# Reading a nanobody interface on a RelE/ParE family toxin, one substitution at a time

The target is a bacterial type II toxin-antitoxin system toxin of the RelE/ParE family, and the binder is a nanobody. Residues are numbered sequentially along each chain as shown.

Target sequence: MIKSFADKDTERIFHSIFIKKLSKEIQIVARRKLWLIDIAMKTSDLNVPPGNRLEQLKGKRKGQYSIRINDQWRICFIWNETKCIATEVRIIDYH

Starting nanobody, the first reference: QVQLVESGGGLVRPGGSLRLSCAASGSKESFSVVGWYRQAPGKQRELVARINRRGIELYADSVKGRFTISRDNAKNAVYLQMNSLKPEDTAVYYCNAFRFGKEFTNYWGQGTQVTVSS

Modelled complex:
Amino acid sequence: MIKSFADKDTERIFHSIFIKKLSKEIQIVARRKLWLIDIAMKTSDLNVPPGNRLEQLKGKRKGQYSIRINDQWRICFIWNETKCIATEVRIIDYH
Amino acid sequence: QVQLVESGGGLVRPGGSLRLSCAASGSKESFSVVGWYRQAPGKQRELVARINRRGIELYADSVKGRFTISRDNAKNAVYLQMNSLKPEDTAVYYCNAFRFGKEFTNYWGQGTQVTVSS
């Protein structure tokens, strides 16, 4: 379950509110992946389908996970597997 | 086909209490996340409360300490206990549920009116 968003645009996309920054096609994909994060019951659910390229981040983002939207965009979040919650969820430009 | 049906809305005086119920029909599976949203006239729909299958609860700041969400997985039902009601709580309250399966599906109820007035 998503408990918090790191930015308002990510929250708007989750609630099916269109934003100008991203193409309609990217927002449709992002929303479905945000909904996947919201309903995940275990860490492995986040990598279904495998094209999500679930990754535990390193460096200053250590302790965070990401899943892929496309070659440019990812969703980053903090994941608590015991509680099945995601916090600080955001769409980022990852190139 | 899954249908969500809300009940328990009505007219109540400030400081009163109501208990909302939402029952799902047509599904044998438990939902991953269930919750309540509300919409007042001229406003956007807003989150009230959500609960996952682990029993982790999420509340809007405006209702913390006054509202309690709960779920009965055996009955496939979700409840909202609303205490210390204020005129600002006046809205149509919608049940919401997400199901994970072959297809990802987001379900909404038709809504129940809650009116808090002197």
């Amino acid at each position: 379950m998503i408990k918090s968003f790191a930015d308002k645009d990510t929250e708007r996309i989750f609630h099916s509110i269109f934003i100008k920054k991203l193409s309609k096609e990217i927002q449709i994909v992002a929303r479905r992946k945000l909904w996947l994060i919201d309903i995940a019951m275990k860490t492995s659910d986040l990598n279904v389908p495998p094209g999500n390229r679930l990754e535990q981040l390193k460096g200053k983002r250590k302790g965070q996970y990401s899943i892929r939207i496309n070659d440019q965009w990812r969703i980053c979040f903090i994941w608590n597997e015991t509680k099945c919650i995601a916090t600080e969820v955001r769409i980022i430009d990852y190139h | 086909q899954v249908q969500l049906v809300e009940s328990g809305g009505g007219l109540v005086r400030p400081g009163g209490s109501l208990r909302l119920s939402c029952a799902a029909s047509g599904s044998k599976e438990s939902f991953s996340v269930v919750g309540w949203y509300r919409q007042a006239p001229g406003k956007q729909r807003e989150l009230v409360a959500r609960i996952n299958r682990r029993g982790i609860e999420l509340y809007a700041d405006s209702v913390k300490g006054r509202f309690t969400i709960s779920r009965d997985n055996a009955k496939n039902a979700v409840y909202l206990q609303m205490n210390s009601l204020k005129p600002e709580d006046t809205a149509v309250y919608y049940c919401n549920a997400f199901r994970f399966g072959k297809e990802f599906t987001n379900y909404w109820g038709q809504g129940t009116q809650v009116t808090v007035s002197s």

Every structure and every change in binding described here is computed by a model; none of it has been measured.

## R50S with F98E

What do R50S, at the start of the nanobody's CDR2, and F98E, in its CDR3, do to binding?

Result: Together they are predicted to impair it severely, so the reference stays as it was. In the reference, binder R50 lies against target M1 and forms a salt bridge with target D38, while binder F98 rests on target I39. The model cannot place the variant reliably, so its new contacts are unknown. Serine has no charge to offer D38, which probably hurts, but the pair doesn't show how much F98E adds.

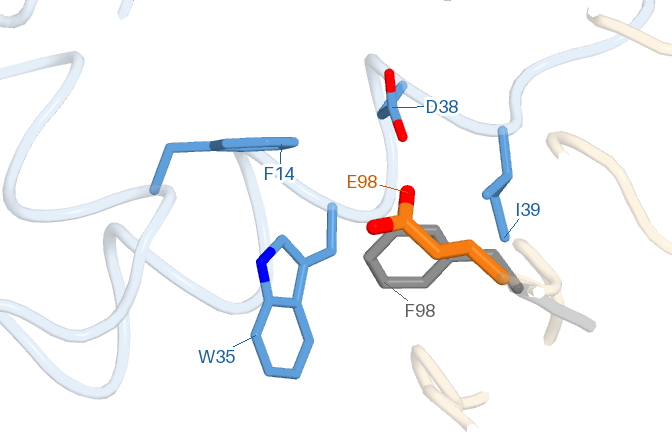
Close-up of F98E laid onto the earlier design's pose, with the old side chain in gray, the new one in orange and target residues F14, W35, D38 and I39 in blue. These views use one predicted model apiece and draw its polar contacts as dashes; only those that persist from model to model count as bonds in the text.

## R50I

Does R50I, a single substitution in CDR2, leave the nanobody binding the target better or worse than the reference?

Result: Much worse, according to the model, and the reference keeps R50. That arginine pairs with target D38 and touches target M1. Again the variant has no dependable placement. Isoleucine is greasy and uncharged, so it cannot replace the salt bridge, and that is the likely reason for the loss. With only one residue changed, the predicted drop belongs to position 50 alone.

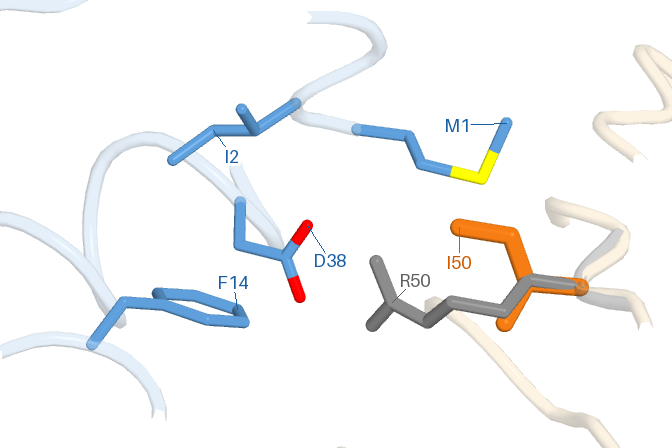
Close-up of R50I laid onto the earlier design's pose, with target residues M1, I2, F14 and D38.

## R54Y with F100I

Could R54Y in CDR2 and F100I in CDR3 boost the nanobody's affinity for the target?

Result: No, the pair is predicted to reduce it by a large margin, and neither is kept. Binder R54 hydrogen-bonds to the backbone of target M41 and lies along target K83 and C84. Binder F100 sits against target L36 and I39. The variant's own contacts can't be trusted. The swap gives up a charged side chain at one site and an aromatic ring at the other; either loss could matter, and this variant can't separate them.

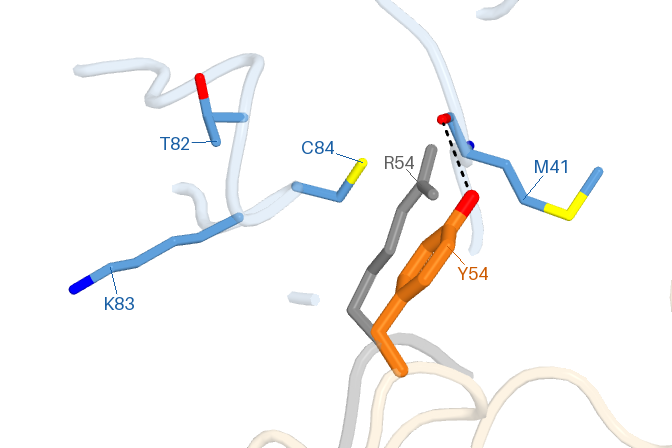
Close-up of R54Y, with target residues M41, T82, K83 and C84.

## R50Y with F104E

What do R50Y in CDR2 and F104E in CDR3 do to binding?

Result: They are predicted to impair it badly, and the reference is unchanged. Binder R50 supplies the salt bridge to target D38, and binder F104 covers target I39. The model finds no trustworthy pose for the variant. Tyrosine, like isoleucine, carries no positive charge for D38, which fits the R50I result. The glutamate would also set a charge where a greasy ring met I39, though its share of the loss is unknown.

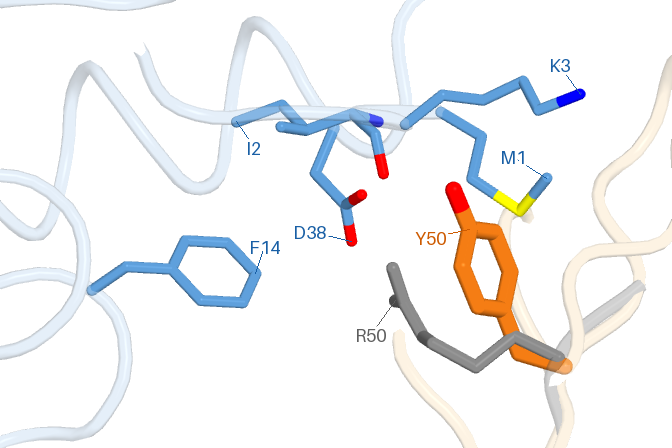
Close-up of R50Y laid onto the earlier design's pose, with target residues M1, I2, K3, F14 and D38.

## R50D with I51V

With R50D and I51V side by side in CDR2, does the nanobody bind better or worse than the reference?

Result: Far worse, the model predicts, so both original residues stay. R50 is the partner of target D38, whereas binder I51 only grazes target M1. The variant's placement is too uncertain to read. Aspartate reverses the charge at position 50, and two negative charges should repel, which probably accounts for much of the drop. I51V is a small change, but its effect isn't isolated.

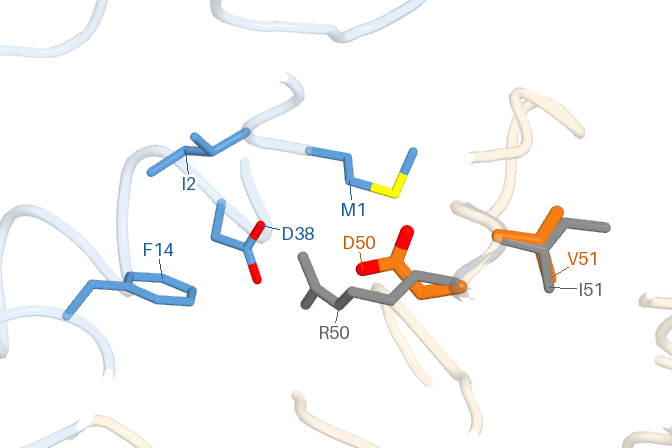
Close-up of R50D and I51V laid onto the earlier design's pose, with target residues M1, I2, F14 and D38.

## I51Y with E57Y

Could two tyrosines in CDR2, I51Y and E57Y, boost the nanobody's affinity for the target?

Result: No, they are predicted to weaken it, and the reference stands. This time the variant can be placed. Position 51 makes only slight contact with target M1 before and after, and position 57 does the same with target M1 and K3. Binder Q44, outside the CDRs, even gains a contact with target I17. These contacts don't explain the loss.

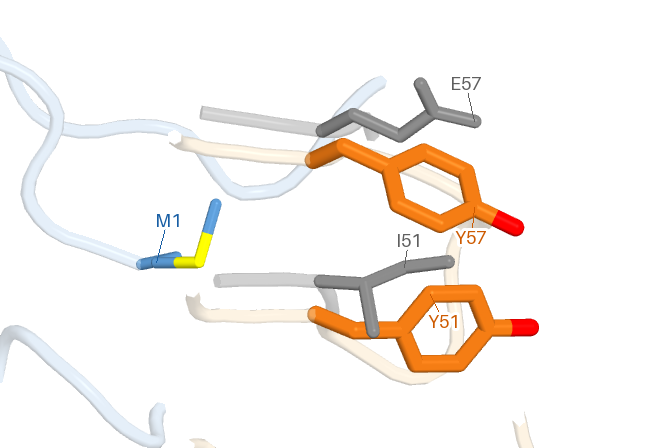
Close-up of E57Y and I51Y, with target residue M1.

## E57T with F104L

What do E57T in CDR2 and F104L in CDR3 do to binding?

Result: They are predicted to enhance it. Both are carried forward, so the reference now has T57 and L104. Binder E57 had only a loose touch on target M1 and K3; at T57, the binder's backbone hydrogen-bonds to target K3. Binder F104 rested on target I39, and L104 reaches both L36 and I39. Leucine is still greasy, which suits those two target residues. The gain belongs to the pair, since neither substitution is tested alone.

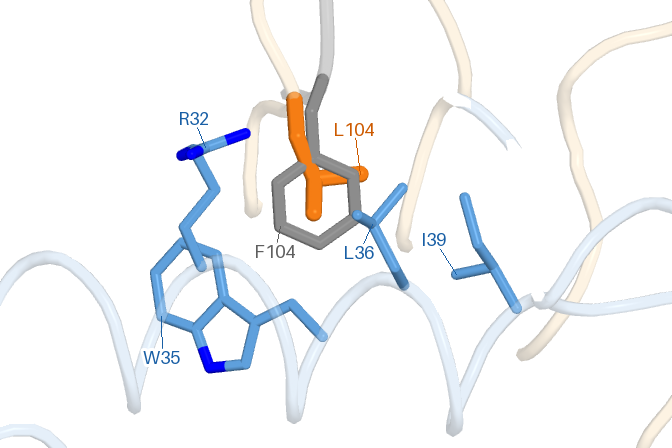
Close-up of F104L, with target residues R32, W35, L36 and I39.

## V33F with L58I

Does the nanobody bind better or worse than the reference with V33F in CDR1 and L58I at the far end of CDR2?

Result: Worse, by the model's estimate, and neither is kept. Binder V33 lies against target M1 and D38, but F33 holds no lasting contact. I58 keeps the contact with target K3 and adds M1. Elsewhere, binder S32 loses its hydrogen bond to the backbone of target I39 and its contact with that side chain, and N52 loses its bond to the K83 backbone. R50 gains M1 and R54 gains M41, evidently without compensating. Phenylalanine may simply be too large for position 33, though the pair leaves this unproven.

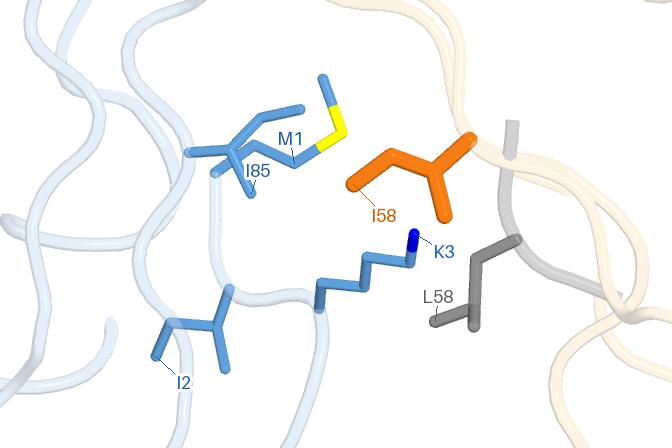
Close-up of L58I, with target residues M1, I2, K3 and I85.

## S32E

Could S32E in CDR1 boost the nanobody's affinity for the target?

Result: No, it is predicted to reduce it, so S32 remains. The serine hydrogen-bonds to the backbone of target I39 and touches its side chain; the glutamate keeps the touch but loses the bond. Around it, N52 drops its bond to the K83 backbone and I56 leaves K3. V33 exchanges D38 for I39, R50 gains M1, and R54 bonds to the backbone of target E81. A larger, negatively charged side chain is probably a poor match for greasy I39.

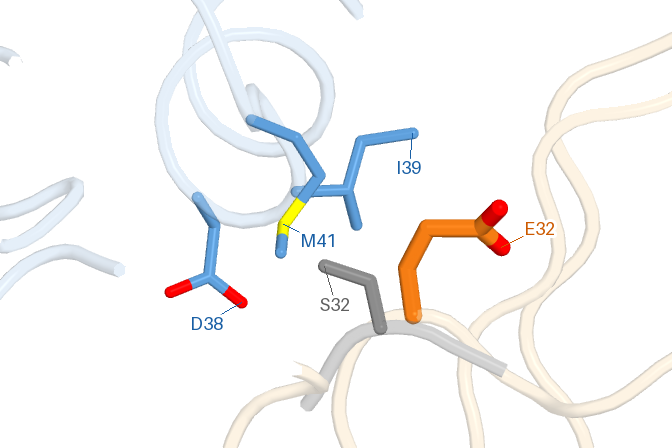
Close-up of S32E, with target residues D38, I39 and M41.

## L104I

What does L104I in CDR3 do to binding?

Result: It is predicted to leave binding about unchanged, and the reference keeps L104. Both side chains rest on target L36 and I39, and I104 also meets target W35. Leucine and isoleucine are equally large and similarly greasy, which likely explains why the swap matters so little.

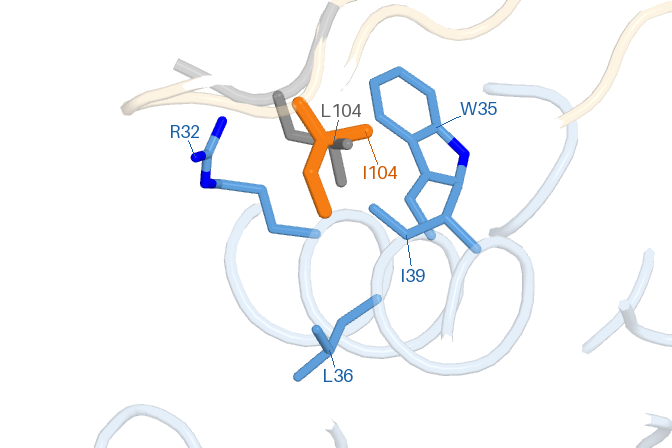
Close-up of L104I, with target residues R32, W35, L36 and I39.

## I51L with R54N

Do I51L and R54N, both in CDR2, leave the nanobody binding better or worse than the reference?

Result: Worse, the model predicts, and both are dropped. Position 51 still only brushes target M1. Binder R54 rests on target C84, while N54 has just faint contact with M41, K83 and C84. In CDR1, S32 loses its hydrogen bond to the I39 backbone, and V33 gives up M1 and D38 for I39. Asparagine is shorter and uncharged, so it probably grips less well, though the two substitutions aren't separated.

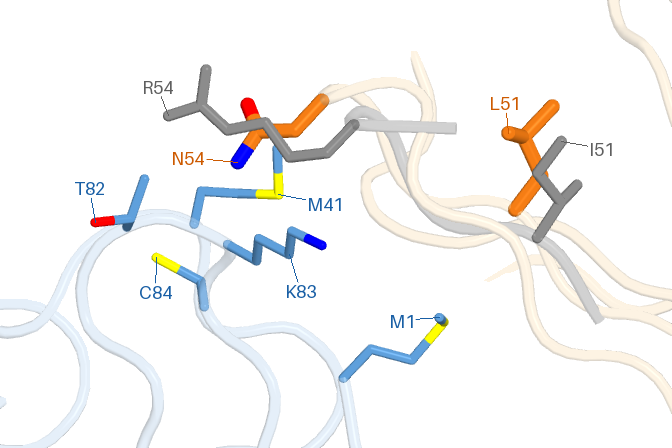
Close-up of R54N and I51L, with target residues M1, M41, T82, K83 and C84.

## F98G

Could F98G in CDR3 boost the nanobody's affinity for the target?

Result: Yes, it is predicted to strengthen binding. It is carried forward, so the reference now has G98 as well as T57 and L104. Binder F98 covers target W35 and I39, and G98 keeps only a trace of contact with I39. Meanwhile S32 gains target M41, F100 gains target V48, and V33 loses D38. Removing a bulky ring may give neighboring residues room to settle, an inference that fits the gain at F100.

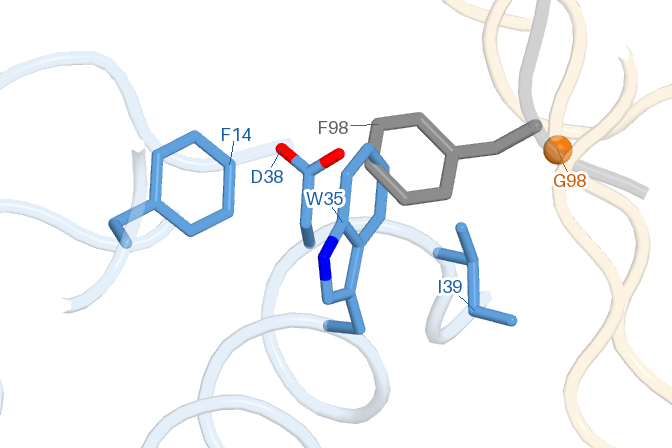
Close-up of F98G, with target residues F14, W35, D38 and I39.

## I56S with F100V

What do I56S in CDR2 and F100V in CDR3 do to binding?

Result: They are predicted to impair it, and the reference is unchanged. Binder I56 touches target M1, K3, K83 and I85; S56 is left with a hydrogen bond to the K83 backbone. Binder F100 spans target L36, I39, D45 and V48, while V100 reaches only I39. R54 gains a bond to the M41 backbone. Both new side chains are smaller, so lost coverage is the likely cause, with the blame still shared.

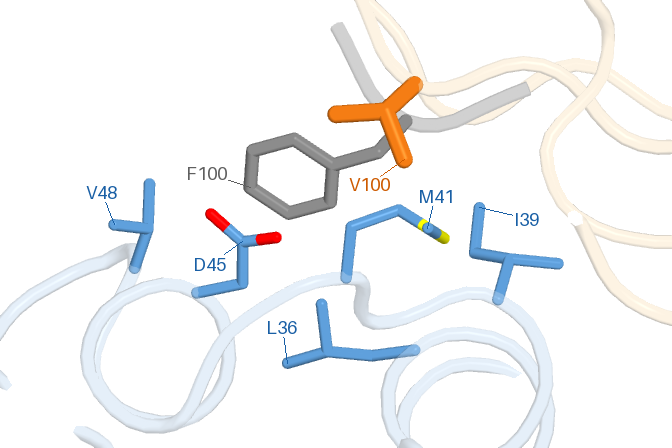
Close-up of F100V, with target residues L36, I39, M41, D45 and V48.

## F100V

With F100V as the only substitution, does the nanobody bind better or worse than the reference?

Result: Worse, in the model's prediction, so F100 stays. V100 keeps target I39 and D45 but loses L36 and V48. Valine is smaller and has no aromatic ring, so it probably covers too little of this greasy patch. F100V is therefore enough to weaken predicted binding by itself, while the effect of I56S remains unknown.

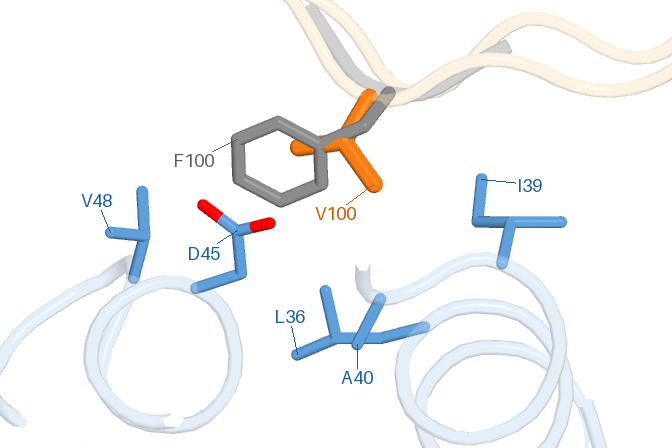
Close-up of F100V, with target residues L36, I39, A40, D45 and V48.

## L58Y with K102A

Could L58Y in CDR2 and K102A in CDR3 boost the nanobody's affinity for the target?

Result: No, the two are predicted to lower it, and neither is kept. Binder L58 has light contact with target M1, I2 and K3, and Y58 loses only I2. Position 102 has no lasting contact with the target either way. So small a change in contacts doesn't account for the result.

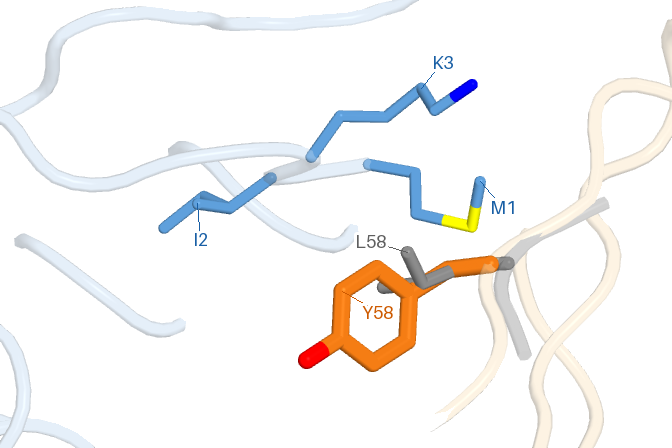
Close-up of L58Y, with target residues M1, I2 and K3.

## N106E

What does N106E, near the end of CDR3, do to binding?

Result: It is predicted to leave binding about level, and N106 is retained. Both residues rest on target W35, and the glutamate adds a salt bridge with target R31. Opposite charges suit each other, but pulling them out of water has a cost, which may cancel the benefit.

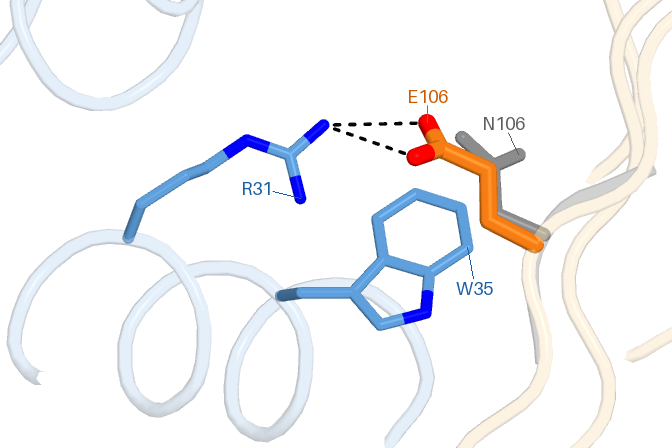
Close-up of N106E, with target residues R31 and W35.

## S32D with T57Q

Does the nanobody bind better or worse than the reference with S32D in CDR1 and T57Q in CDR2?

Result: Worse, as the model sees it, and the reference stays put. Binder S32 bonds to the I39 backbone and touches target I39 and M41; D32 keeps only M41. At position 57, the binder's backbone bond to target K3 disappears, and Q57 has no lasting contact. V33 gains I39 and R54 gains M41. As with S32E, a negative charge probably suits this greasy spot poorly, but T57Q may share the blame.

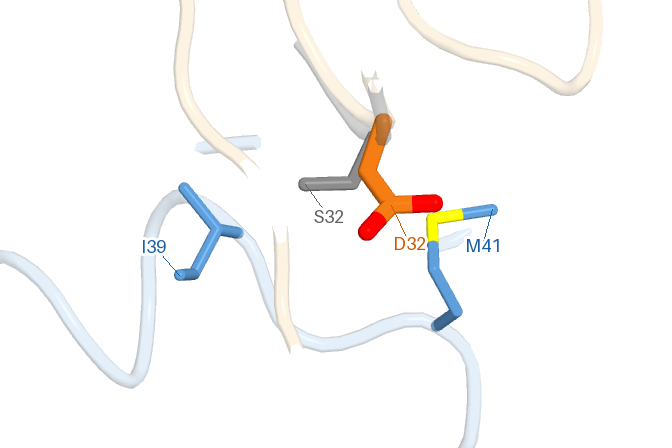
Close-up of S32D, with target residues I39 and M41.

## L58Y

Could L58Y, as a lone substitution in CDR2, boost the nanobody's affinity for the target?

Result: No, it likely reduces it, the model predicts, and L58 stays. The contact change is again slight: target M1 and K3 are still lightly touched, and I2 is lost. Tyrosine is bulkier and more polar than leucine, which may count against it here, but the contacts alone don't settle the matter. The substitution does weaken predicted binding without K102A, whose own effect remains open.

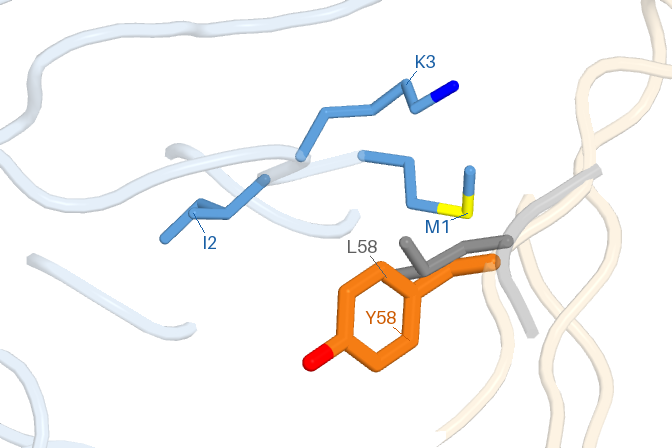
Close-up of L58Y, with target residues M1, I2 and K3.

## The final design

The best design overall is the starting nanobody with E57T, F104L and F98G. It is predicted to bind far better than the start, and the model has moderate confidence in its interface.

Final nanobody: QVQLVESGGGLVRPGGSLRLSCAASGSKESFSVVGWYRQAPGKQRELVARINRRGITLYADSVKGRFTISRDNAKNAVYLQMNSLKPEDTAVYYCNAGRFGKELTNYWGQGTQVTVSS

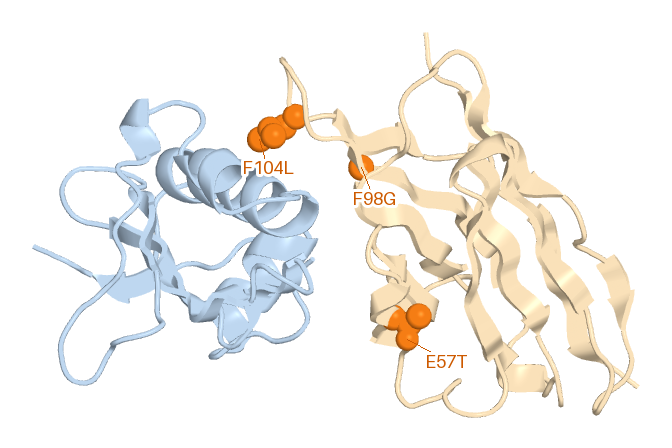
The whole final complex, with the target in pale blue, the binder in pale orange and the side chains that differ from the start as orange spheres.

## What this target wants from a binder

The predictions favor a positive charge at binder position 50, facing target D38. Serine, isoleucine, tyrosine and aspartate all come with large predicted losses, and isoleucine does so alone. Arginine also looks preferable at position 54, beside target K83 and C84, although both replacements there came with a partner.

The greasy patch around target L36 and I39 favors a large aromatic side chain at position 100, since valine alone weakens predicted binding. Position 104 suits a medium-sized greasy residue, with leucine and isoleucine about equal. At position 98, less is more: glycine is predicted to beat phenylalanine. Position 106, against target W35, accepts asparagine or glutamate equally.

In CDR1, position 32 favors a small, uncharged, polar residue that can bond to the I39 backbone. Glutamate is unfavorable there, and aspartate probably is too. Valine at position 33 seems a better fit than phenylalanine, though that comparison is shared with L58I.

Along the edge formed by target M1, K3 and K83, leucine is favored over tyrosine at position 58. Threonine at 57 arrived in a successful pair and goes with a backbone bond to K3. Isoleucine at 56 makes broad greasy contact, but its value is never isolated. N52 and R53 also touch the target and were never varied, so their importance is untested.

What the predictions advise against is losing the positive charge opposite D38, placing negative charge beside I39, and shrinking the ring at position 100. They also caution against assuming that more contact is always better: F98G gives up contact at its own position and still improves predicted binding.